# Editing an antibody Fv against GspK

The target is general secretion pathway protein GspK from Ramlibacter, possibly a single domain of it. Its site comprises an exposed loop, neighbouring helices and a stretch of strands.

Target sequence: MKIEVIGHVQNSSIPAGFPVCTELTPSNVGNMSARILAVMSATPQASSSDIRSLIAARFEKRYENLEDFAGKLQFLVGTGHLQEEEGMFAVTEKGASLVTWINSARPQMLERSTSANAGDVPH

Starting Fv: VH: EVQLEESGGGLVTPGGSLRLSCAASGYTFSSSAMSWVRQTPEKRLEWVAFIQRRGSITSYPDTVKGRFTISRDDAKNTLYLQMSSLQSEDTAMYYCTREYSITKIYWGRGTTLTVSS VL: QAVVTQESALTTSPGETVTLTCRSSTGEDFWETSVNWVQEKPDHLFTGLIGATSTRNAGVPVRFSGSLIGGKAALTITGAQTEDEAIYFCALFHIFRYVFGGGTKLTVL

In silico complex, binder last:
Amino acid sequence: MKIEVIGHVQNSSIPAGFPVCTELTPSNVGNMSARILAVMSATPQASSSDIRSLIAARFEKRYENLEDFAGKLQFLVGTGHLQEEEGMFAVTEKGASLVTWINSARPQMLERSTSANAGDVPH
Amino acid sequence: EVQLEESGGGLVTPGGSLRLSCAASGYTFSSSAMSWVRQTPEKRLEWVAFIQRRGSITSYPDTVKGRFTISRDDAKNTLYLQMSSLQSEDTAMYYCTREYSITKIYWGRGTTLTVSS
Amino acid sequence: QAVVTQESALTTSPGETVTLTCRSSTGEDFWETSVNWVQEKPDHLFTGLIGATSTRNAGVPVRFSGSLIGGKAALTITGAQTEDEAIYFCALFHIFRYVFGGGTKLTVL
Repeated sequence: MKIEVIGHVQNSSIPAGFPVCTELTPSNVGNMSARILAVMSATPQASSSDIRSLIAARFEKRYENLEDFAGKLQFLVGTGHLQEEEGMFAVTEKGASLVTWINSARPQMLERSTSANAGDVPH
Repeated sequence: EVQLEESGGGLVTPGGSLRLSCAASGYTFSSSAMSWVRQTPEKRLEWVAFIQRRGSITSYPDTVKGRFTISRDDAKNTLYLQMSSLQSEDTAMYYCTREYSITKIYWGRGTTLTVSS
Repeated sequence: QAVVTQESALTTSPGETVTLTCRSSTGEDFWETSVNWVQEKPDHLFTGLIGATSTRNAGVPVRFSGSLIGGKAALTITGAQTEDEAIYFCALFHIFRYVFGGGTKLTVL
């Protein structure tokens, strides 16, 4: 996996010098990003709060740190996987292609709450 | 209040062309995705075109690809469907739709296209 | 291309609970969390009822609810009324494309 540092772009959610992958692949994409892109592939557009609601419904995962979630949305906008206008997000062709690739290479990341309940849900 | 009003339907012979229009009001037109959906005489719903906000993406099913073109004029709050090479199977009631944030769909009242010799 | 399957017809009575289902041929696709339910009443009146599988549209009676049951999207009418007689369609959006189910004709006798 190739990881490039975003040290030249100071993001409030990412400390300077921490590696940030600019070329997302099924092997390096994080769960939050994959879940965002999965629900965004199933809706023409959505606000940040709608995206969180869709993720909770699909994956039984609640992202309560709103600053962290907003930072991930802006990260995906910056990498070209999402577009944003007036608080409304939409998946791009690049984002849609990544979801299709993830589904082919690592389908467990995109499995509905059944997979999350079976393998990832602590008590 | 969201309002969608289709127009431009009529009777066309096979091979003909027609443009449908949809006048929209009650929301920020340029910031919403929109679609055309048709209902056939057999009461089946078929999606026929999608256009993203600001026209950034368009898509079509294979059944109409190359014959139908969706477009939007954001200055006039108007959606269009240009149809060519019309066939009898294109006979339907045509609706424009606006996609809401959580994929909730708003519908117009429809305009009828009849393709008959 | 996914095929969306719905019951062709269902019959119920006033006051009964009835459940309509919608599934994709691909099974456990992520589309099931974003299913839309649309009601068609006479004179081609289409009304969106449910978005995002379970989110009721403003003005839609609380007797309508959306959920997932056994891998299918479900529209449940709790305490059906005679005015609920209509055709109900489910719709899926996937990467700039819509797919509609064949529709369920609900009769309330």

Numbering is sequential along each chain. Residues labelled heavy or light belong to the binder, and all others to the target. All structures and binding effects here are computed, not measured in a laboratory.

## Heavy Gln52→Met

Heavy Gln52, in CDR-H2, hydrogen-bonds to the backbone of Pro44. Predicted binding deteriorates sharply after the edit, so the starting design remains the running best. Methionine packs against Ala90 but cannot donate that hydrogen bond, whose loss probably explains the drop.

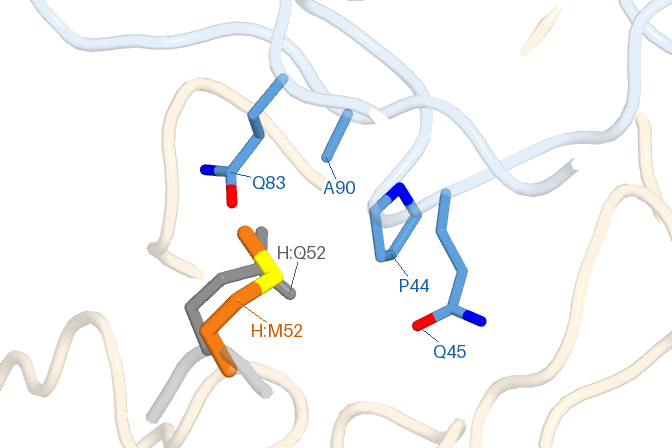
Heavy Gln52→Met near Pro44, Gln45, Gln83 and Ala90, with the old side chain gray, the new one orange and target residues blue. In every panel, a dashed line is a polar contact in that particular model; the text counts only contacts that most of the models share.

## Light Ile95→Gln

Light Ile95, in CDR-L3, makes a backbone-to-backbone hydrogen bond with Ser41 and rests on Ala96. Modelled binding strength for the variant is higher, and it becomes the running best. Glutamine keeps those contacts and adds hydrogen bonds to Thr100 and the Ala96 backbone. A longer, unbranched side chain may reach this helix more easily.

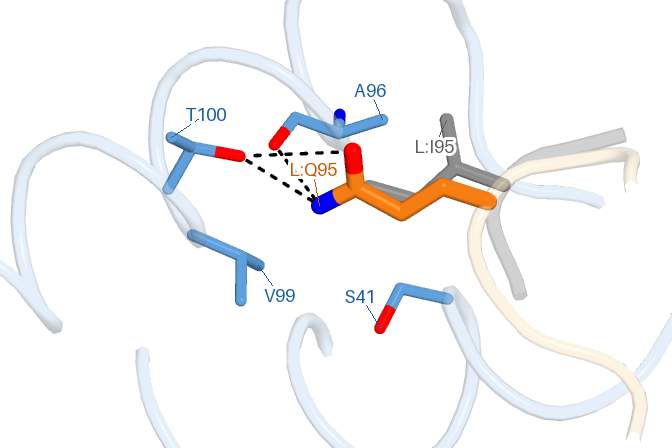
Light Ile95→Gln with Ser41, Ala96, Val99 and Thr100.

## Light Trp31→Asp

Light Trp31, in CDR-L1, has no consistent contact with the target. The Fv carrying aspartate roughly matches the running best in predicted binding, and the edit is dropped. Aspartate forms salt bridges with Arg58 and Arg112, while light Glu32 leaves Arg58. The acids may simply be trading places.

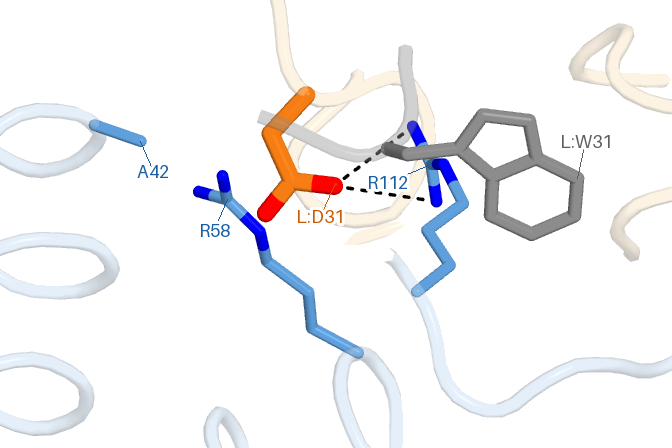
Light Trp31→Asp with Ala42, Arg58 and Arg112.

## Light Phe93→Met

Light Phe93, in CDR-L3, lies against Ala42, Thr43 and Pro44. The edit weakens computed binding and is not kept. Methionine reaches Ala42 and Pro44 but misses Thr43, and heavy Glu99 also comes off Pro44. A flexible chain probably covers this loop less well than a flat ring.

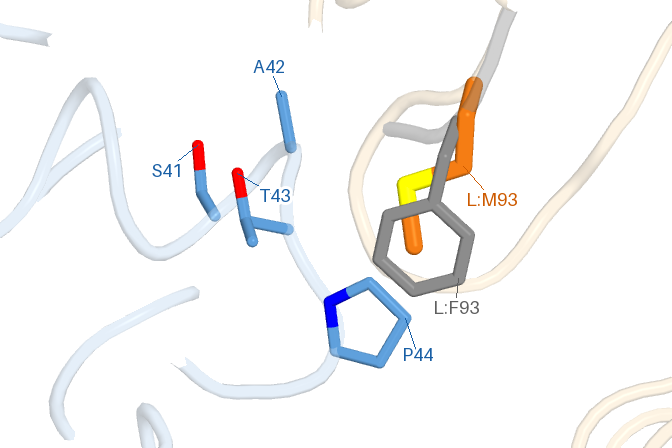
Light Phe93→Met beside Ser41, Ala42, Thr43 and Pro44.

## Heavy Ser31→Asp

Heavy Ser31, in CDR-H1, hydrogen-bonds to Gln45 through its backbone. Predicted binding deteriorates with aspartate, so serine stays. The backbone bond survives, but the new carboxylate sits close to Glu86, making charge repulsion the likely cost.

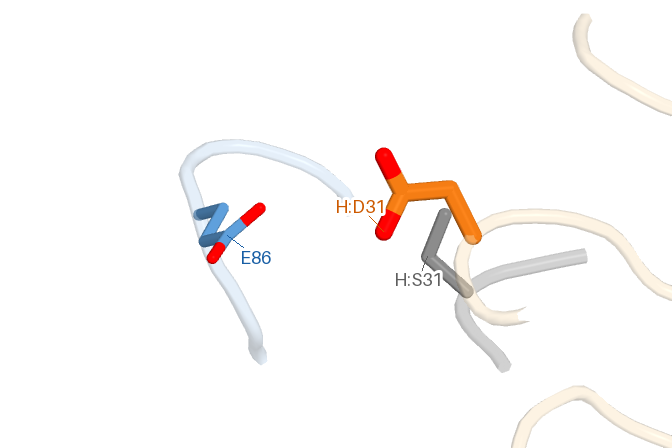
Heavy Ser31→Asp beside Glu86.

## Light Thr33→Pro

Light Thr33, in CDR-L1, only grazes Ala42. The variant's expected binding strength is about level with the running best, which stands. Proline packs against Arg58 as light Glu32 loses that contact, an exchange that seems to bring no net benefit.

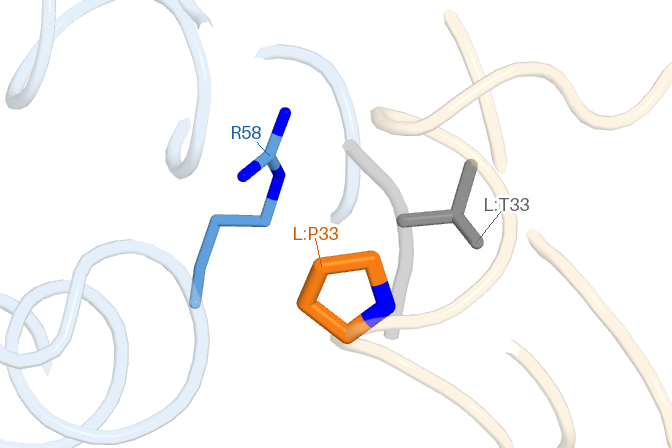
Light Thr33→Pro near Arg58, with the old binder overlaid on the new pose.

## Heavy Ile57→Arg

Heavy Ile57, in CDR-H2, rests on Thr92 and Glu93. The Fv carrying arginine falls far short of the running best in modelled binding and is set aside. Arginine forms a salt bridge with Glu93 but gives up the packing on both residues. A compact hydrophobic contact appears to be worth more here than a charge pair.

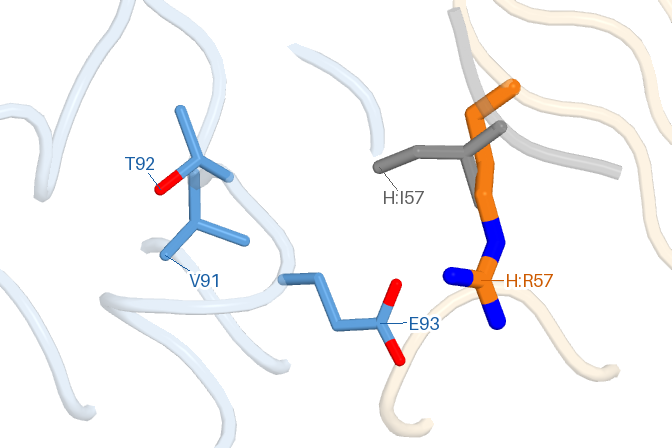
Heavy Ile57→Arg with Val91, Thr92 and Glu93.

## Light His94→Tyr

Light His94, in CDR-L3, packs against Ser41. The edit strengthens predicted binding and joins light Gln95 in the running best. Tyrosine covers both Ser41 and Ala42. CDR-L1 contacts also change: light Asp29 pairs with Arg58, light Phe30 meets Arg58 and Leu110, and light Glu32 leaves Arg58. The larger ring probably helps, perhaps together with this rearrangement.

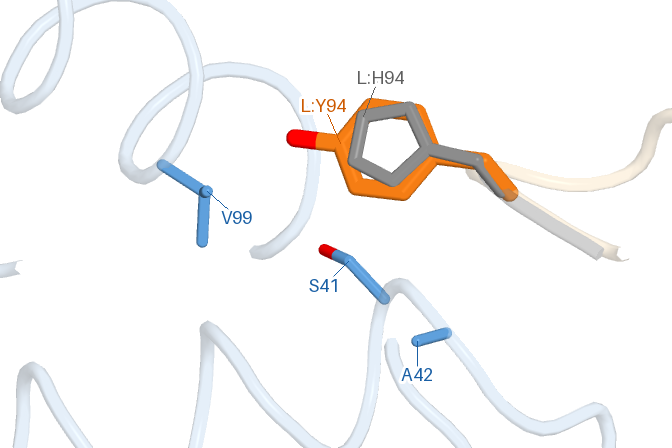
Light His94→Tyr with Ser41, Ala42 and Val99.

## Light Gln95→Met

Light Gln95 hydrogen-bonds to Ser41, Ala96 and Thr100, and packs against Ala96. Computed binding remains comparable after the edit, so glutamine stays. Methionine keeps the backbone bond to Ser41 and replaces the side-chain hydrogen bonds with packing across Ser41, Ala96 and Val99. The length and shape these residues share may matter more than polarity.

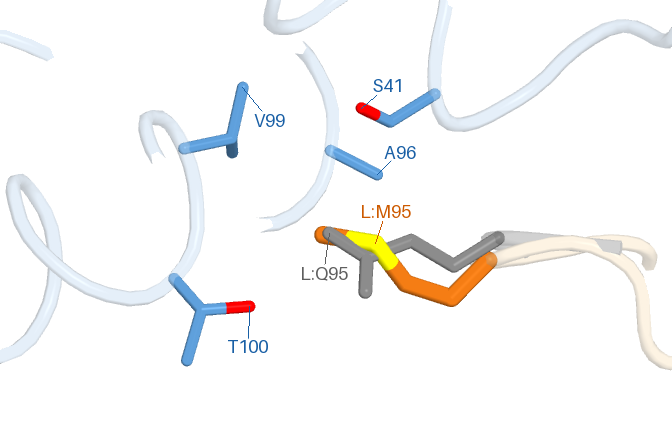
Light Gln95→Met with Ser41, Ala96, Val99 and Thr100.

## Light Tyr94→Gln

Light Tyr94 covers Ser41 and Ala42. Predicted binding strength for the variant is lower than for the running best, and tyrosine is retained. Glutamine hydrogen-bonds to Ser41 but loses the ring's packing, while light Glu32 replaces light Asp29 as the salt-bridge partner of Arg58. As with the histidine comparison, broad aromatic coverage seems to be what counts.

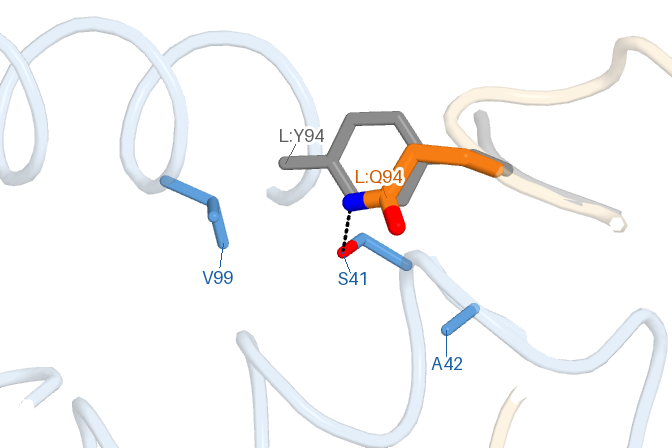
Light Tyr94→Gln with Ser41, Ala42 and Val99.

## Light Thr33→Gln

In the current running best, light Thr33 packs against Arg58. The Fv carrying glutamine performs about equally in modelled binding and is not adopted. Glutamine just brushes Ala42, and at Arg58 light Trp31 and light Glu32 take over from light Asp29 and light Phe30. CDR-L1 appears to have several similarly useful arrangements.

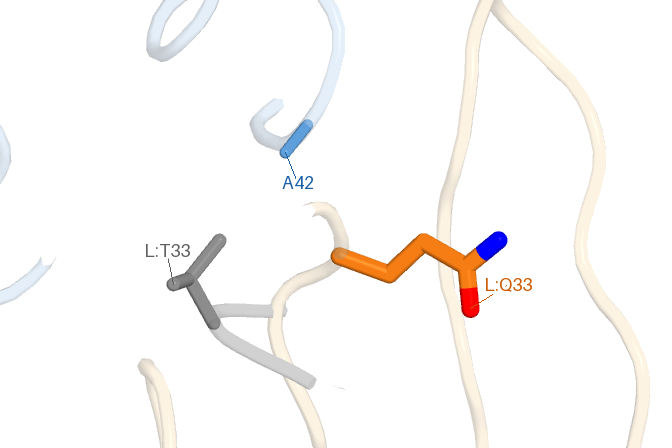
Light Thr33→Gln near Ala42, with the old binder overlaid on the new pose.

## Light Phe93→Asn

Light Phe93 still spans Ala42, Thr43 and Pro44. The edit greatly weakens predicted binding and is discarded. Asparagine touches Ala42 and hydrogen-bonds to its backbone, but loses Thr43 and Pro44, and the binder's pose shifts. It covers even less of the loop than methionine, which plausibly explains the larger penalty.

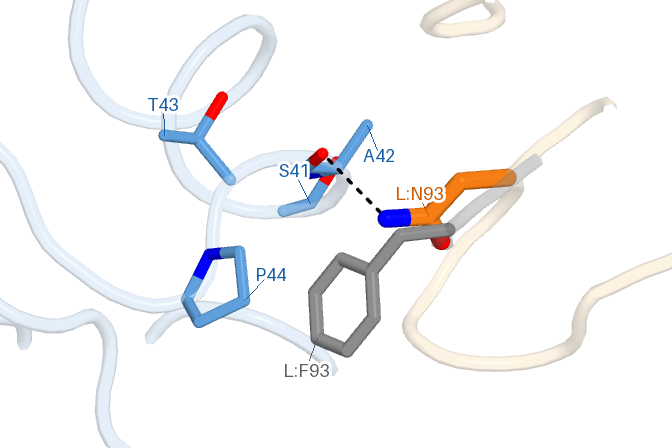
Light Phe93→Asn beside Ser41, Ala42, Thr43 and Pro44.

## Light Phe93→Tyr

The starting point is again light Phe93 against Ala42, Thr43 and Pro44. Computed binding improves with tyrosine, and this variant becomes the running best. The ring keeps the same partners, with no evident hydrogen bond from its hydroxyl to the target, so its own contacts do not explain the gain. Changes elsewhere may contribute: light Gln95 gains a hydrogen bond to Ser41 and light Trp31 engages Arg58 and Arg112, although heavy Phe50 leaves Pro44 and light Asp29 loses its salt bridge.

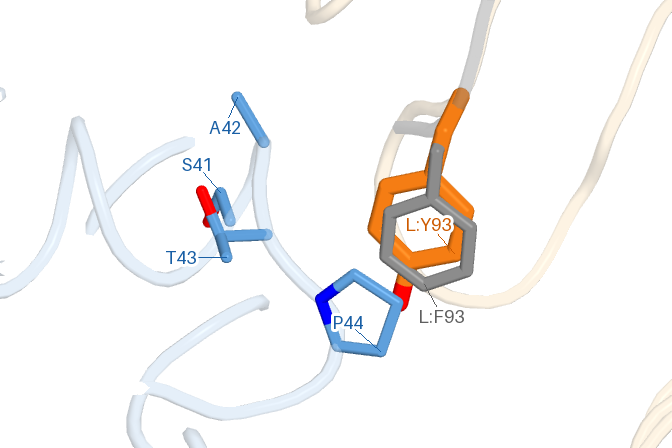
Light Phe93→Tyr beside Ser41, Ala42, Thr43 and Pro44.

## Heavy Ser31→Tyr

Heavy Ser31 still bonds to Gln45 through its backbone. The variant's predicted binding strength is about level with the running best, so serine stays. Tyrosine preserves the bond and packs against Glu85 and Glu86. Bulk seems to be tolerated here, which supports charge as the problem with aspartate.

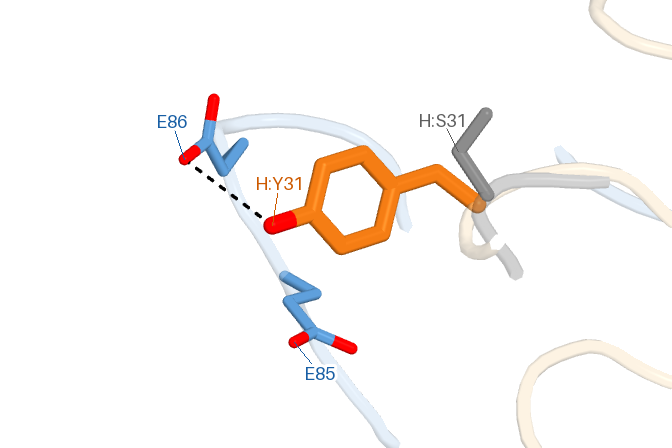
Heavy Ser31→Tyr with Glu85 and Glu86.

## The resulting design

The overall best carries light Phe93→Tyr, light His94→Tyr and light Ile95→Gln, all in CDR-L3. It is predicted to bind far better than the starting design, with a confidently modelled interface.

Final Fv: VH: EVQLEESGGGLVTPGGSLRLSCAASGYTFSSSAMSWVRQTPEKRLEWVAFIQRRGSITSYPDTVKGRFTISRDDAKNTLYLQMSSLQSEDTAMYYCTREYSITKIYWGRGTTLTVSS VL: QAVVTQESALTTSPGETVTLTCRSSTGEDFWETSVNWVQEKPDHLFTGLIGATSTRNAGVPVRFSGSLIGGKAALTITGAQTEDEAIYFCALYYQFRYVFGGGTKLTVL

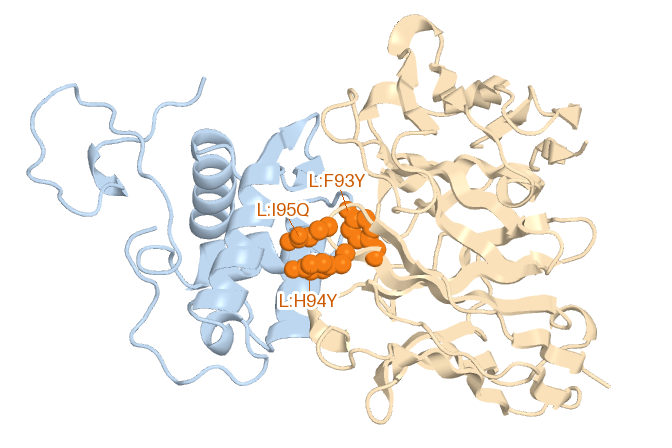
The final complex, with the target pale blue, the binder pale orange and side chains that differ from the start as orange spheres.

## What the predictions favor

The interface centres on the target's Ser41 to Gln45 segment. The predictions favor aromatic rings over it at light 93 and light 94, with tyrosine the best of those tried at each. Light 95 suits a long, unbranched side chain, glutamine or methionine, lying along the Ala96 helix while its backbone bonds to Ser41.

On the heavy chain, they favor keeping Gln52 for its hydrogen bond to the Pro44 backbone and Ile57 for its packing on Thr92 and Glu93. Heavy Arg53, heavy Arg54 and light Phe96 also contact the target in the final design but are untested. Light 31 and light 33 tolerate the substitutions tried, without gain.

The modelling argues against an acid at heavy 31 near Glu86, against non-aromatic replacements at light 93 or light 94, and against trading established packing for a salt bridge or hydrogen bond at heavy 57 or those aromatic positions.